# Fitting a minibinder to a Nudix hydrolase

The surface this binder covers, on a Nudix hydrolase domain-containing protein from Alphaproteobacteria, combines an aromatic patch, polar loops and clusters of charged side chains. The binder is an 89-residue minibinder that meets it mainly with helices. Every structure and binding outcome here comes from computation, not from experiment.

Target sequence: MRAVPPAFGDLIARPRGDHDLQEEPVEVPDEAAAIEAAVLIPIVLHPGEPTVLLTQRATALRNHSGQVAFPGGRVDAVDGSPLIAALREAEEEIGLARDRVRTVGYLDAYLTGTGYRVVPVVGLVEPPLALTINPHEVDEAFETPLSFLMDPANHQRHGREWKGRRRTYYAMPHDGHYIWGATAGMIRNLYERLAAGEL

Starting binder: MKVDLSASEDGTSVSVDVDVTEEDVEKYSLSDLSGIFGRAAMFNQEYEHLMTDEEIEKMEEALDIMSGYLLENEPAEFLEKDERKRLRQ

In silico complex, binder last:
Amino acid sequence: MRAVPPAFGDLIARPRGDHDLQEEPVEVPDEAAAIEAAVLIPIVLHPGEPTVLLTQRATALRNHSGQVAFPGGRVDAVDGSPLIAALREAEEEIGLARDRVRTVGYLDAYLTGTGYRVVPVVGLVEPPLALTINPHEVDEAFETPLSFLMDPANHQRHGREWKGRRRTYYAMPHDGHYIWGATAGMIRNLYERLAAGEL
Amino acid sequence: MKVDLSASEDGTSVSVDVDVTEEDVEKYSLSDLSGIFGRAAMFNQEYEHLMTDEEIEKMEEALDIMSGYLLENEPAEFLEKDERKRLRQ
């Protein structure tokens, strides 16, 4: 992985998203009209086995956890960049201090089917983690081995019809966590960039 | 909506009672439906080999309906918690 842009500019040049997964041509969402958001992809540098730090969202249902997601949220005007937004949201949601994160780059923007343009920020974190979970936002923060997520044998592709349209998504189930949808899509994009040697 | 799933303590048998319709999913918050889907999807991953053909078919139908609705409505729900924060500020 390169430590500094200009490879970064290349990574952001073509938006990725739910539209890339479809078997039929679909209209690319209007990027200019999209709501700007950012997530942090925190890679925790455990000796011998780096992990990716993820969250399980809070839910009202007993014995259920919400969707798996990276820390993140909308980019506020005062943030000034997706990087600052991703760091602010990670601190607010799981107490990951901004100075614990060494930013290494951006992945391609991810366009959601619901009108968000998500900028994934890749950051390195030295263990041990010192997190403070915000229980209004997050039920759990957990770590998944990077080697598992970067192995394409673990990238399940599911395709089904919904209201006359074919919907395809990635899933990467591991250790009781169902990593899927946009989160799995961004992980797949990371894998593809690494496999192509473009990072 | 019925998504009643359990496994025996030794993991050698399952109880699967699943019936999900398109109308059912609209009655849940997106956050709650995501939770139901994720648990069902993990159960299916772990225990599909113990299910009958009919149970597998019902489960796949349910997962398709829930994931389809969530993909059309929810890939951003994990980001919408941020909107609630803004309203509080």

Each trial makes one mutation in the template, meaning the best binder design so far.

## 1. E to F at position 72

E72, in the binder's third helix, lies against target W162 and forms a salt bridge with target R167. Does phenylalanine enhance predicted binding?

Result: No, predicted binding is diminished, and E72 stays. The ring touches target W162, R165 and R167 but has no charge to pair with them. The lost salt bridge probably outweighs the added packing.

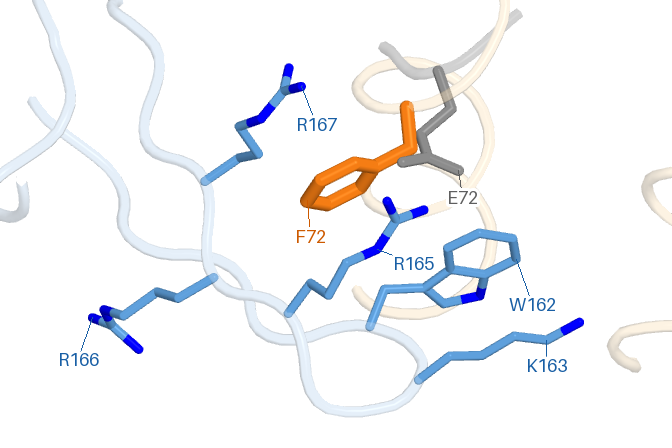
E to F at position 72, with the old side chain gray, the new one orange, and target W162, R165 and R167 blue. Dashes in these pictures mark polar contacts in a single prediction; the description keeps to bonds found in a majority of the models.

## 2. P to G at position 75

P75, in the loop before the binder's fourth helix, rests on target T112. Does the glycine variant gain or lose predicted affinity?

Result: It gains predicted affinity, and G75 enters the template. Glycine itself only grazes the target, but neighboring binder E74 now hydrogen-bonds to target Y110 and, through its backbone, to target T112. Binder D32 loses its hydrogen bond to target T59. Removing the rigid proline may let the loop settle where E74 can reach its partners.

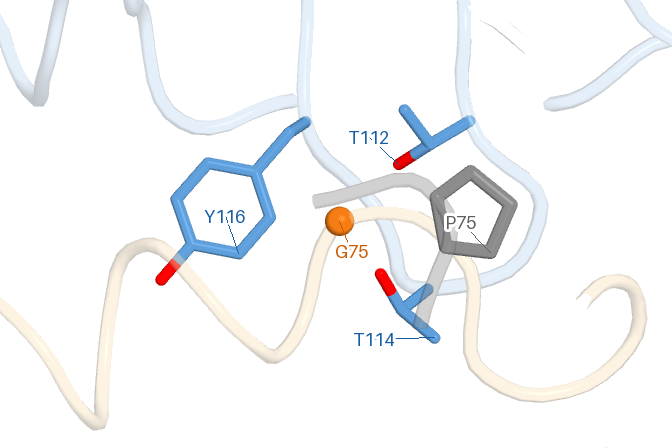
P to G at position 75, with the old binder overlaid on the new pose beside target T112, T114 and Y116.

## 3. N to H at position 73

Binder N73, at the end of the third helix, just brushes target T114. Is modelled binding worse or better with histidine?

Result: Neither; modelled binding is about unchanged, and N73 stays. Histidine makes the same glancing contact, which suggests this side chain contributes little.

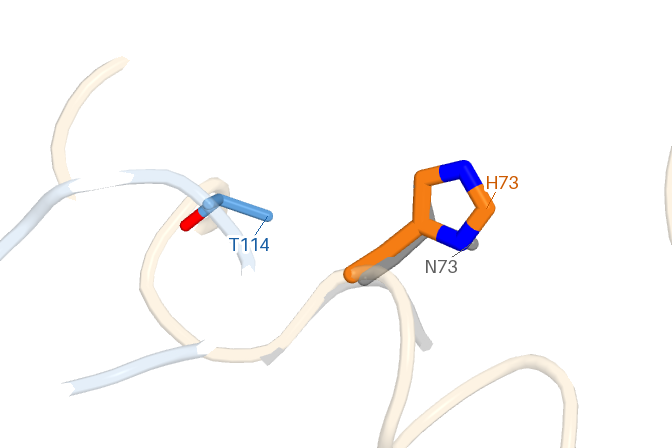
N to H at position 73, beside target T114.

## 4. S to A at position 34

S34, in the binder's second helix, sits against target Q67. A colleague expects the alanine variant to bind more poorly than the template. Do the predictions agree?

Result: No, predicted binding is comparable, and S34 remains. Alanine still meets target Q67, so the serine hydroxyl appears dispensable in this template.

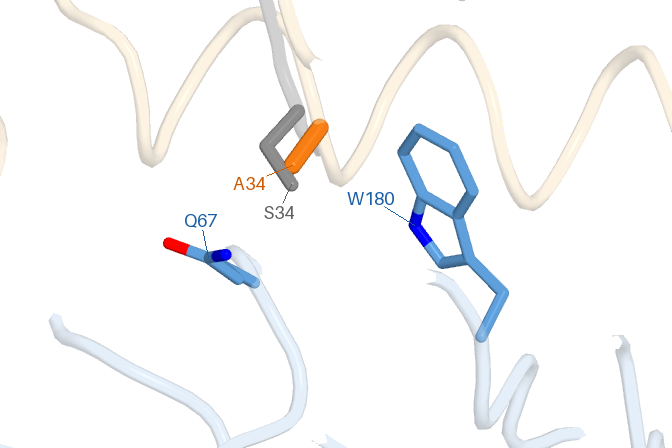
S to A at position 34, near target Q67 and W180.

## 5. Q to H at position 45

Binder Q45 hydrogen-bonds to target Q156 and leans on target P173. Suppose someone claims that histidine improves predicted binding. Agree or disagree?

Result: Disagree; predicted binding is about equal, and Q45 is kept. Histidine preserves both interactions, its polar ring apparently standing in for the amide.

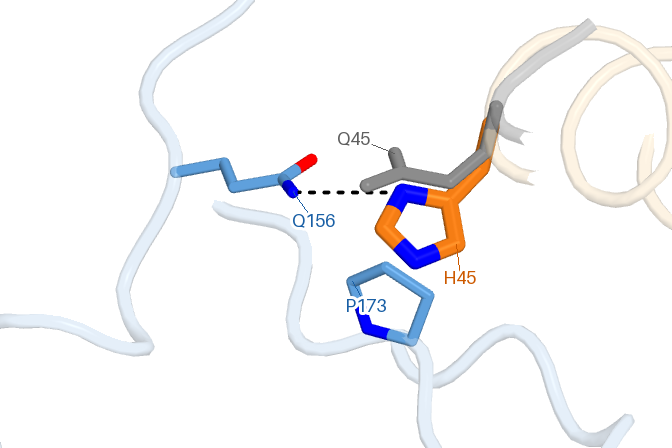
Q to H at position 45, with target Q156 and P173.

## 6. K to G at position 85

K85, in the binder's fourth helix, forms salt bridges with target E89 and E92 but also lies near the target's positive R88. Is glycine predicted to be beneficial, detrimental or neutral?

Result: Neutral in the prediction, so K85 stays. Glycine makes no lasting contact with the target. Relief from charge repulsion may offset the lost salt bridges, or those bridges may be worth little.

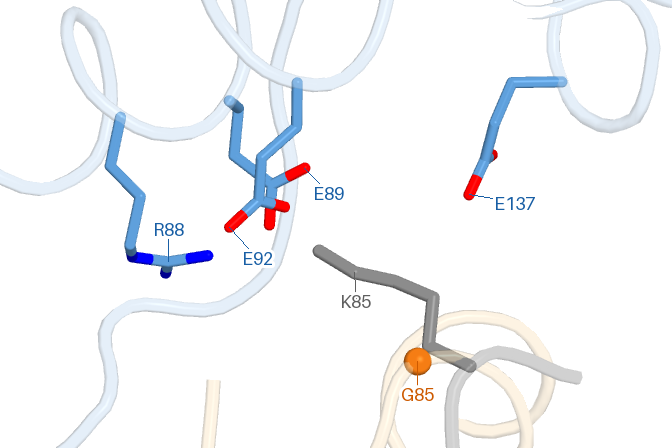
K to G at position 85, near target R88, E89 and E92.

## 7. S to N at position 31

S31, in the binder's second helix, only skims target A58, T59 and G66. Is computed binding enhanced by asparagine?

Result: Yes, computed binding is enhanced, and N31 joins G75 in the template. Asparagine hydrogen-bonds to the backbone of target A58 and Q67 and nestles against target G66, while its own backbone also bonds to that of Q67. Elsewhere, binder D32 trades target A60 for a hydrogen bond to target T59, and binder E77 gains one to target Q67. The longer amide likely reaches backbone groups that serine cannot.

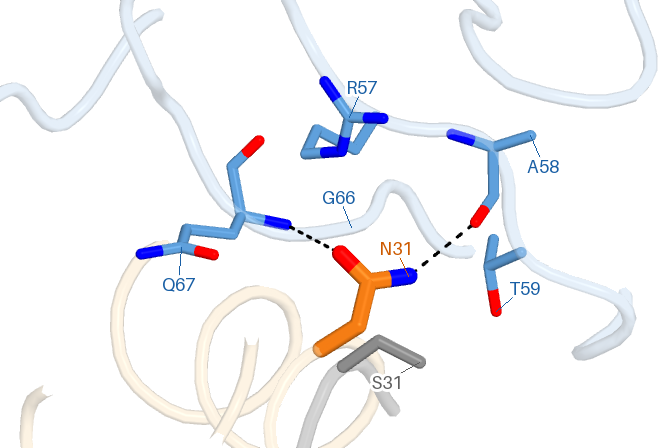
S to N at position 31, among target A58, T59, G66 and Q67.

## 8. G to T at position 35

Binder G35, one helical turn beyond N31, has only faint contact with target S65, G66 and Q67. Would you expect the threonine variant to gain or lose affinity?

Result: It loses predicted affinity, and G35 stays. Threonine presses against target L61, H64 and G66, while binder N31 loses its contact with G66 and a hydrogen bond to the backbone of target Q67. The branched side chain probably crowds the loop that N31 holds.

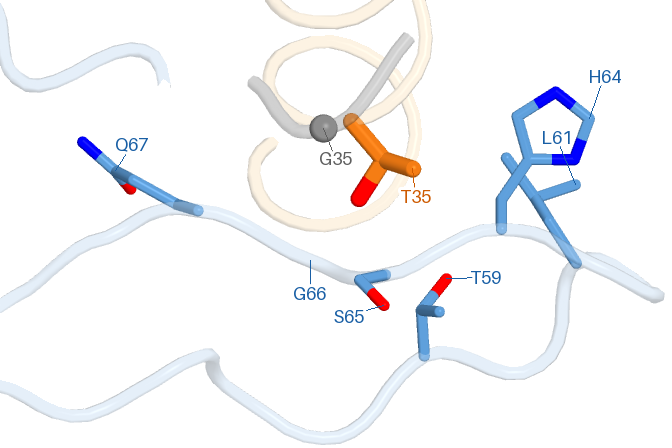
G to T at position 35, beside target L61, H64, G66 and Q67.

## 9. L to I at position 71

L71, in the binder's third helix, touches target R167, Y169 and W180. Is predicted binding worse or better with isoleucine?

Result: Neither; predicted binding is much the same, and L71 remains. Isoleucine loses target R167 but keeps both aromatic partners, which seems to be enough.

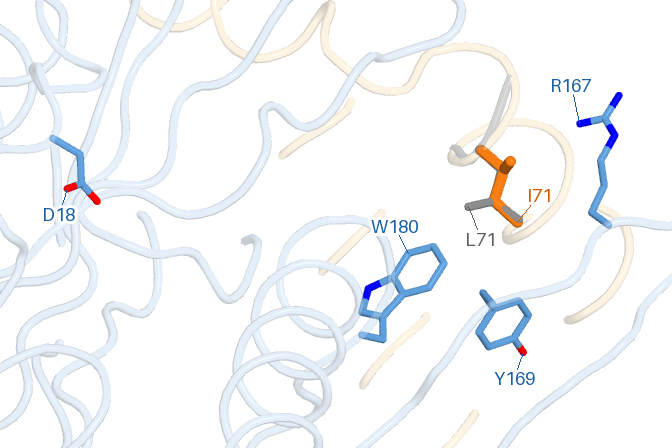
L to I at position 71, with target R167, Y169 and W180.

## 10. K to Y at position 81

Binder K81 forms salt bridges with target E89 and E93 while lying against the like-charged target R57. Is a colleague justified in expecting weaker binding with tyrosine?

Result: No, computed binding is comparable, and K81 is kept. Tyrosine still touches target R57 and hydrogen-bonds to target Q67, while binder K85 picks up a salt bridge to target E89. These gains and the reduced repulsion plausibly balance the lost charge pairs.

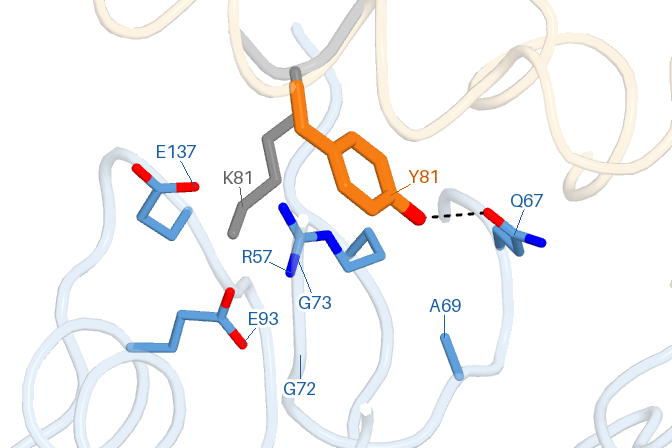
K to Y at position 81, near target R57, Q67 and E93.

## 11. S to A at position 67

The binder's S67 rests against target W180. The claim is that alanine makes a better binder in the model. Agree or disagree?

Result: Disagree; modelled binding is about equal, and S67 stays. Alanine only grazes target R160, Y169 and W180, and binder E22 gains a hydrogen bond to target W162. The serine contact seems to be a minor one.

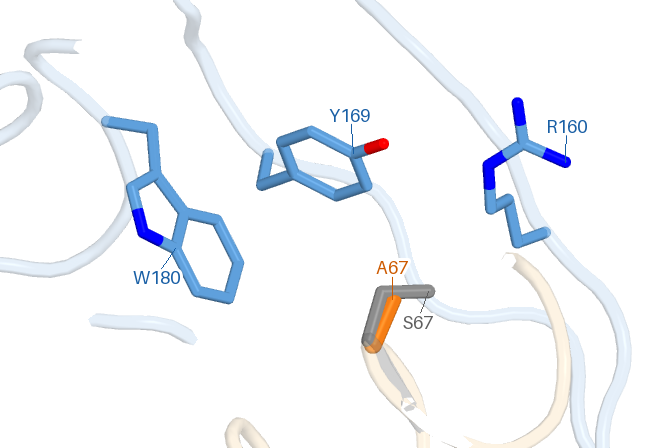
S to A at position 67, facing target R160, Y169 and W180.

## 12. G to M at position 38

G38, in the binder's second helix, scarcely reaches target Y178. Which label fits the predicted effect of methionine: beneficial, detrimental or neutral?

Result: Detrimental to predicted binding, so G38 remains. Methionine contacts target Q67, Y178 and W180, but binder E74 loses its hydrogen bond and packing with target Y110, and binder E77 no longer lies against target Q67. The added bulk may push these other parts of the interface out of position.

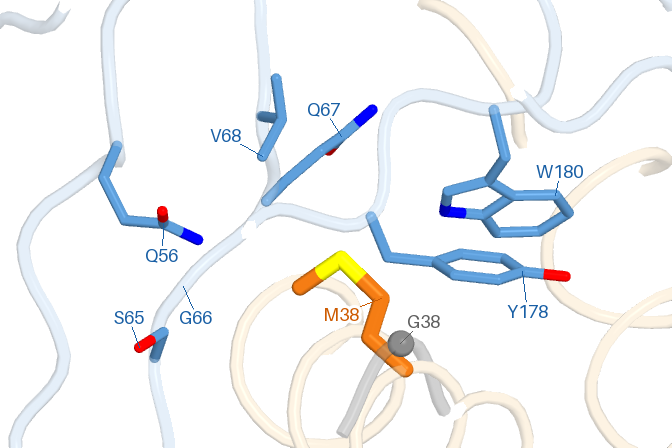
G to M at position 38, among target Q67, Y178 and W180.

## 13. L to I at position 70

Binder L70 leans on target W180. Does isoleucine enhance modelled binding?

Result: No, modelled binding is essentially unaltered, and L70 stays. Isoleucine meets the same ring, suggesting that either hydrophobic shape serves here.

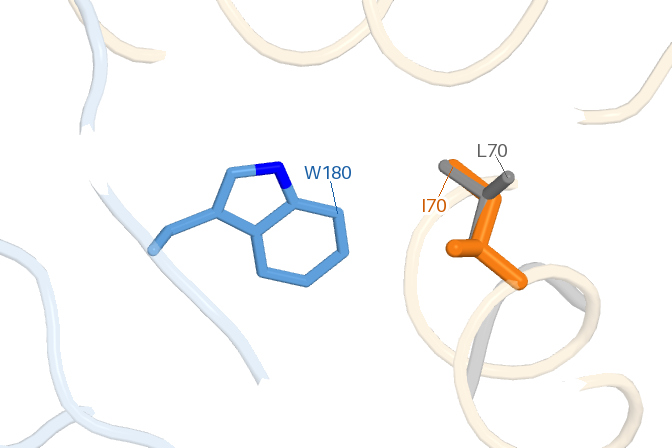
L to I at position 70, beside target W180.

## 14. L to W at position 71

Binder L71 still lies against target R167, Y169 and W180. Does the tryptophan variant gain or lose computed affinity?

Result: Neither; computed affinity is about unchanged, and L71 is kept. Tryptophan leaves the aromatic partners and lies against target R165 and R167. Arginine can interact favorably with an indole ring, so one set of contacts may replace the other.

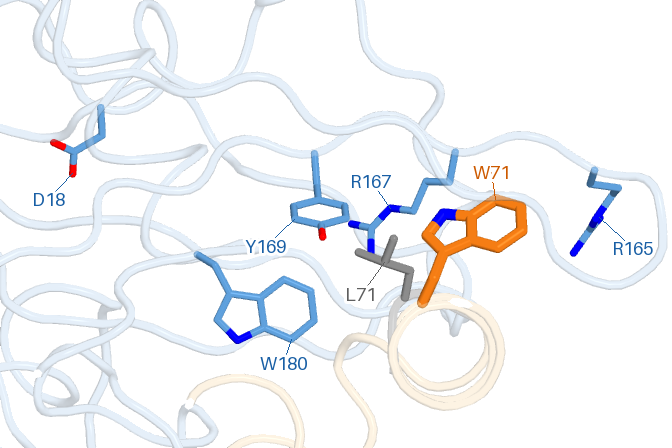
L to W at position 71, with target R165, R167, Y169 and W180.

## 15. M to S at position 42

Binder M42 stretches across target P173, G176, H177 and Y178. Is predicted binding worse or better with serine?

Result: Neither; predicted binding holds about level, and M42 remains. Serine retains only a light touch on target Y178. The contacts do not explain why so much packing can go without a clear cost.

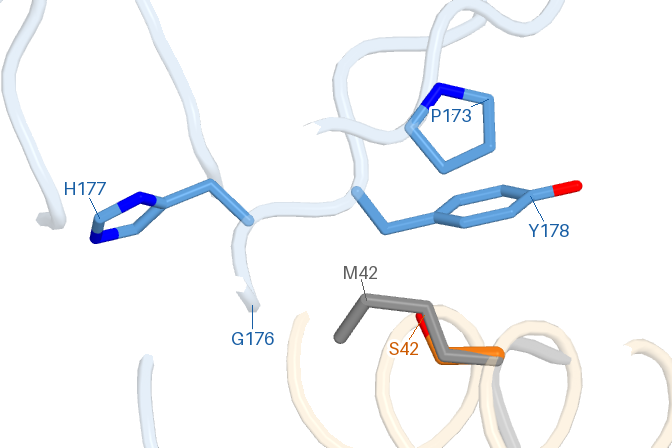
M to S at position 42, near target P173, G176, H177 and Y178.

## 16. S to D at position 34

In the current template, binder S34 touches target Q67 and also hydrogen-bonds to target W180. A colleague thinks aspartate weakens predicted binding. What is your opinion?

Result: Predicted binding is comparable, and S34 stays. Aspartate keeps the hydrogen bond and rests on both target residues, while binder E77 loses its packing against target Q67. Together with the earlier alanine, this suggests the position accepts various small side chains.

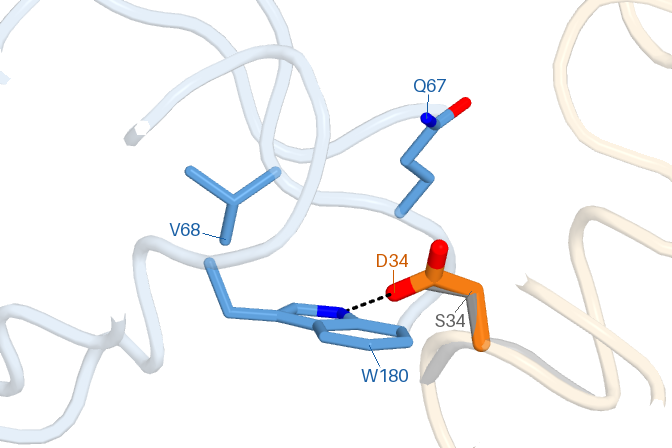
S to D at position 34, with target Q67, V68 and W180.

## 17. N to Q at position 73

Binder N73 still makes only slight contact with target T114. Someone claims that glutamine gives better computed binding than the template. Agree or disagree?

Result: Disagree; computed binding is about equal, and N73 is kept. Like histidine, glutamine merely brushes target T114, as expected of a position at the rim of the interface.

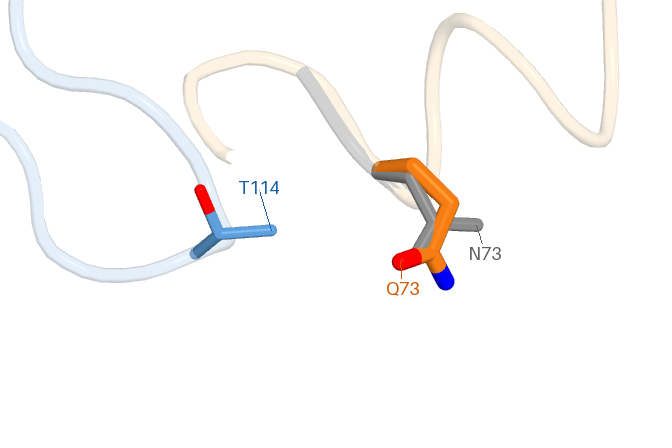
N to Q at position 73, beside target T114.

## The best design and what this target wants

The best design carries two mutations, P to G at position 75 and S to N at position 31. It is predicted to bind far better than the starting binder, and its interface is modelled with confidence.

Final binder: MKVDLSASEDGTSVSVDVDVTEEDVEKYSLNDLSGIFGRAAMFNQEYEHLMTDEEIEKMEEALDIMSGYLLENEGAEFLEKDERKRLRQ

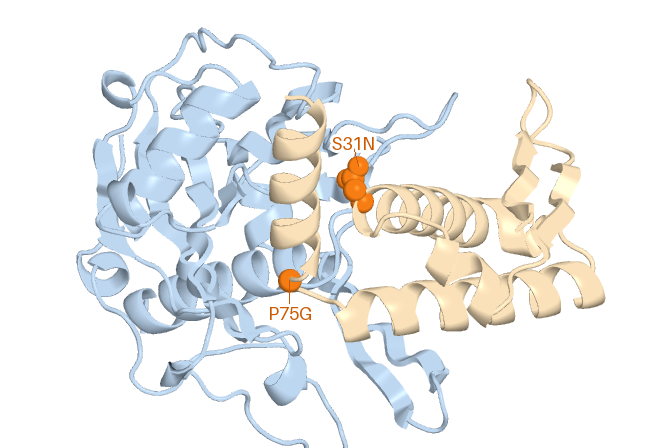
The whole final complex, with the target pale blue, the binder pale orange and the mutated positions 31 and 75 as orange spheres.

The predictions favor a binder that hydrogen-bonds closely to the target's loops. Asparagine at position 31 reaches the backbone of target A58 and Q67. Glycine at position 75 appears to free binder E74 to engage target Y110, T112, T114 and A182.

Around these anchors, hydrophobic binder residues F37, L70 and L71 cover the aromatic patch around target W180, with isoleucine tolerated at 70 or 71. At position 72 the predictions prefer glutamate to phenylalanine, probably because it can pair with a basic neighbor, target R167 at the start and target K163 in the final design. Binder positions 34, 42, 45, 67, 73, 81 and 85 accept the individual replacements tried with little predicted change.

The predictions favor keeping glycine at binder positions 35 and 38. The larger side chains tried there make new contacts while existing hydrogen bonds disappear, so added bulk on that face of the second helix is best avoided.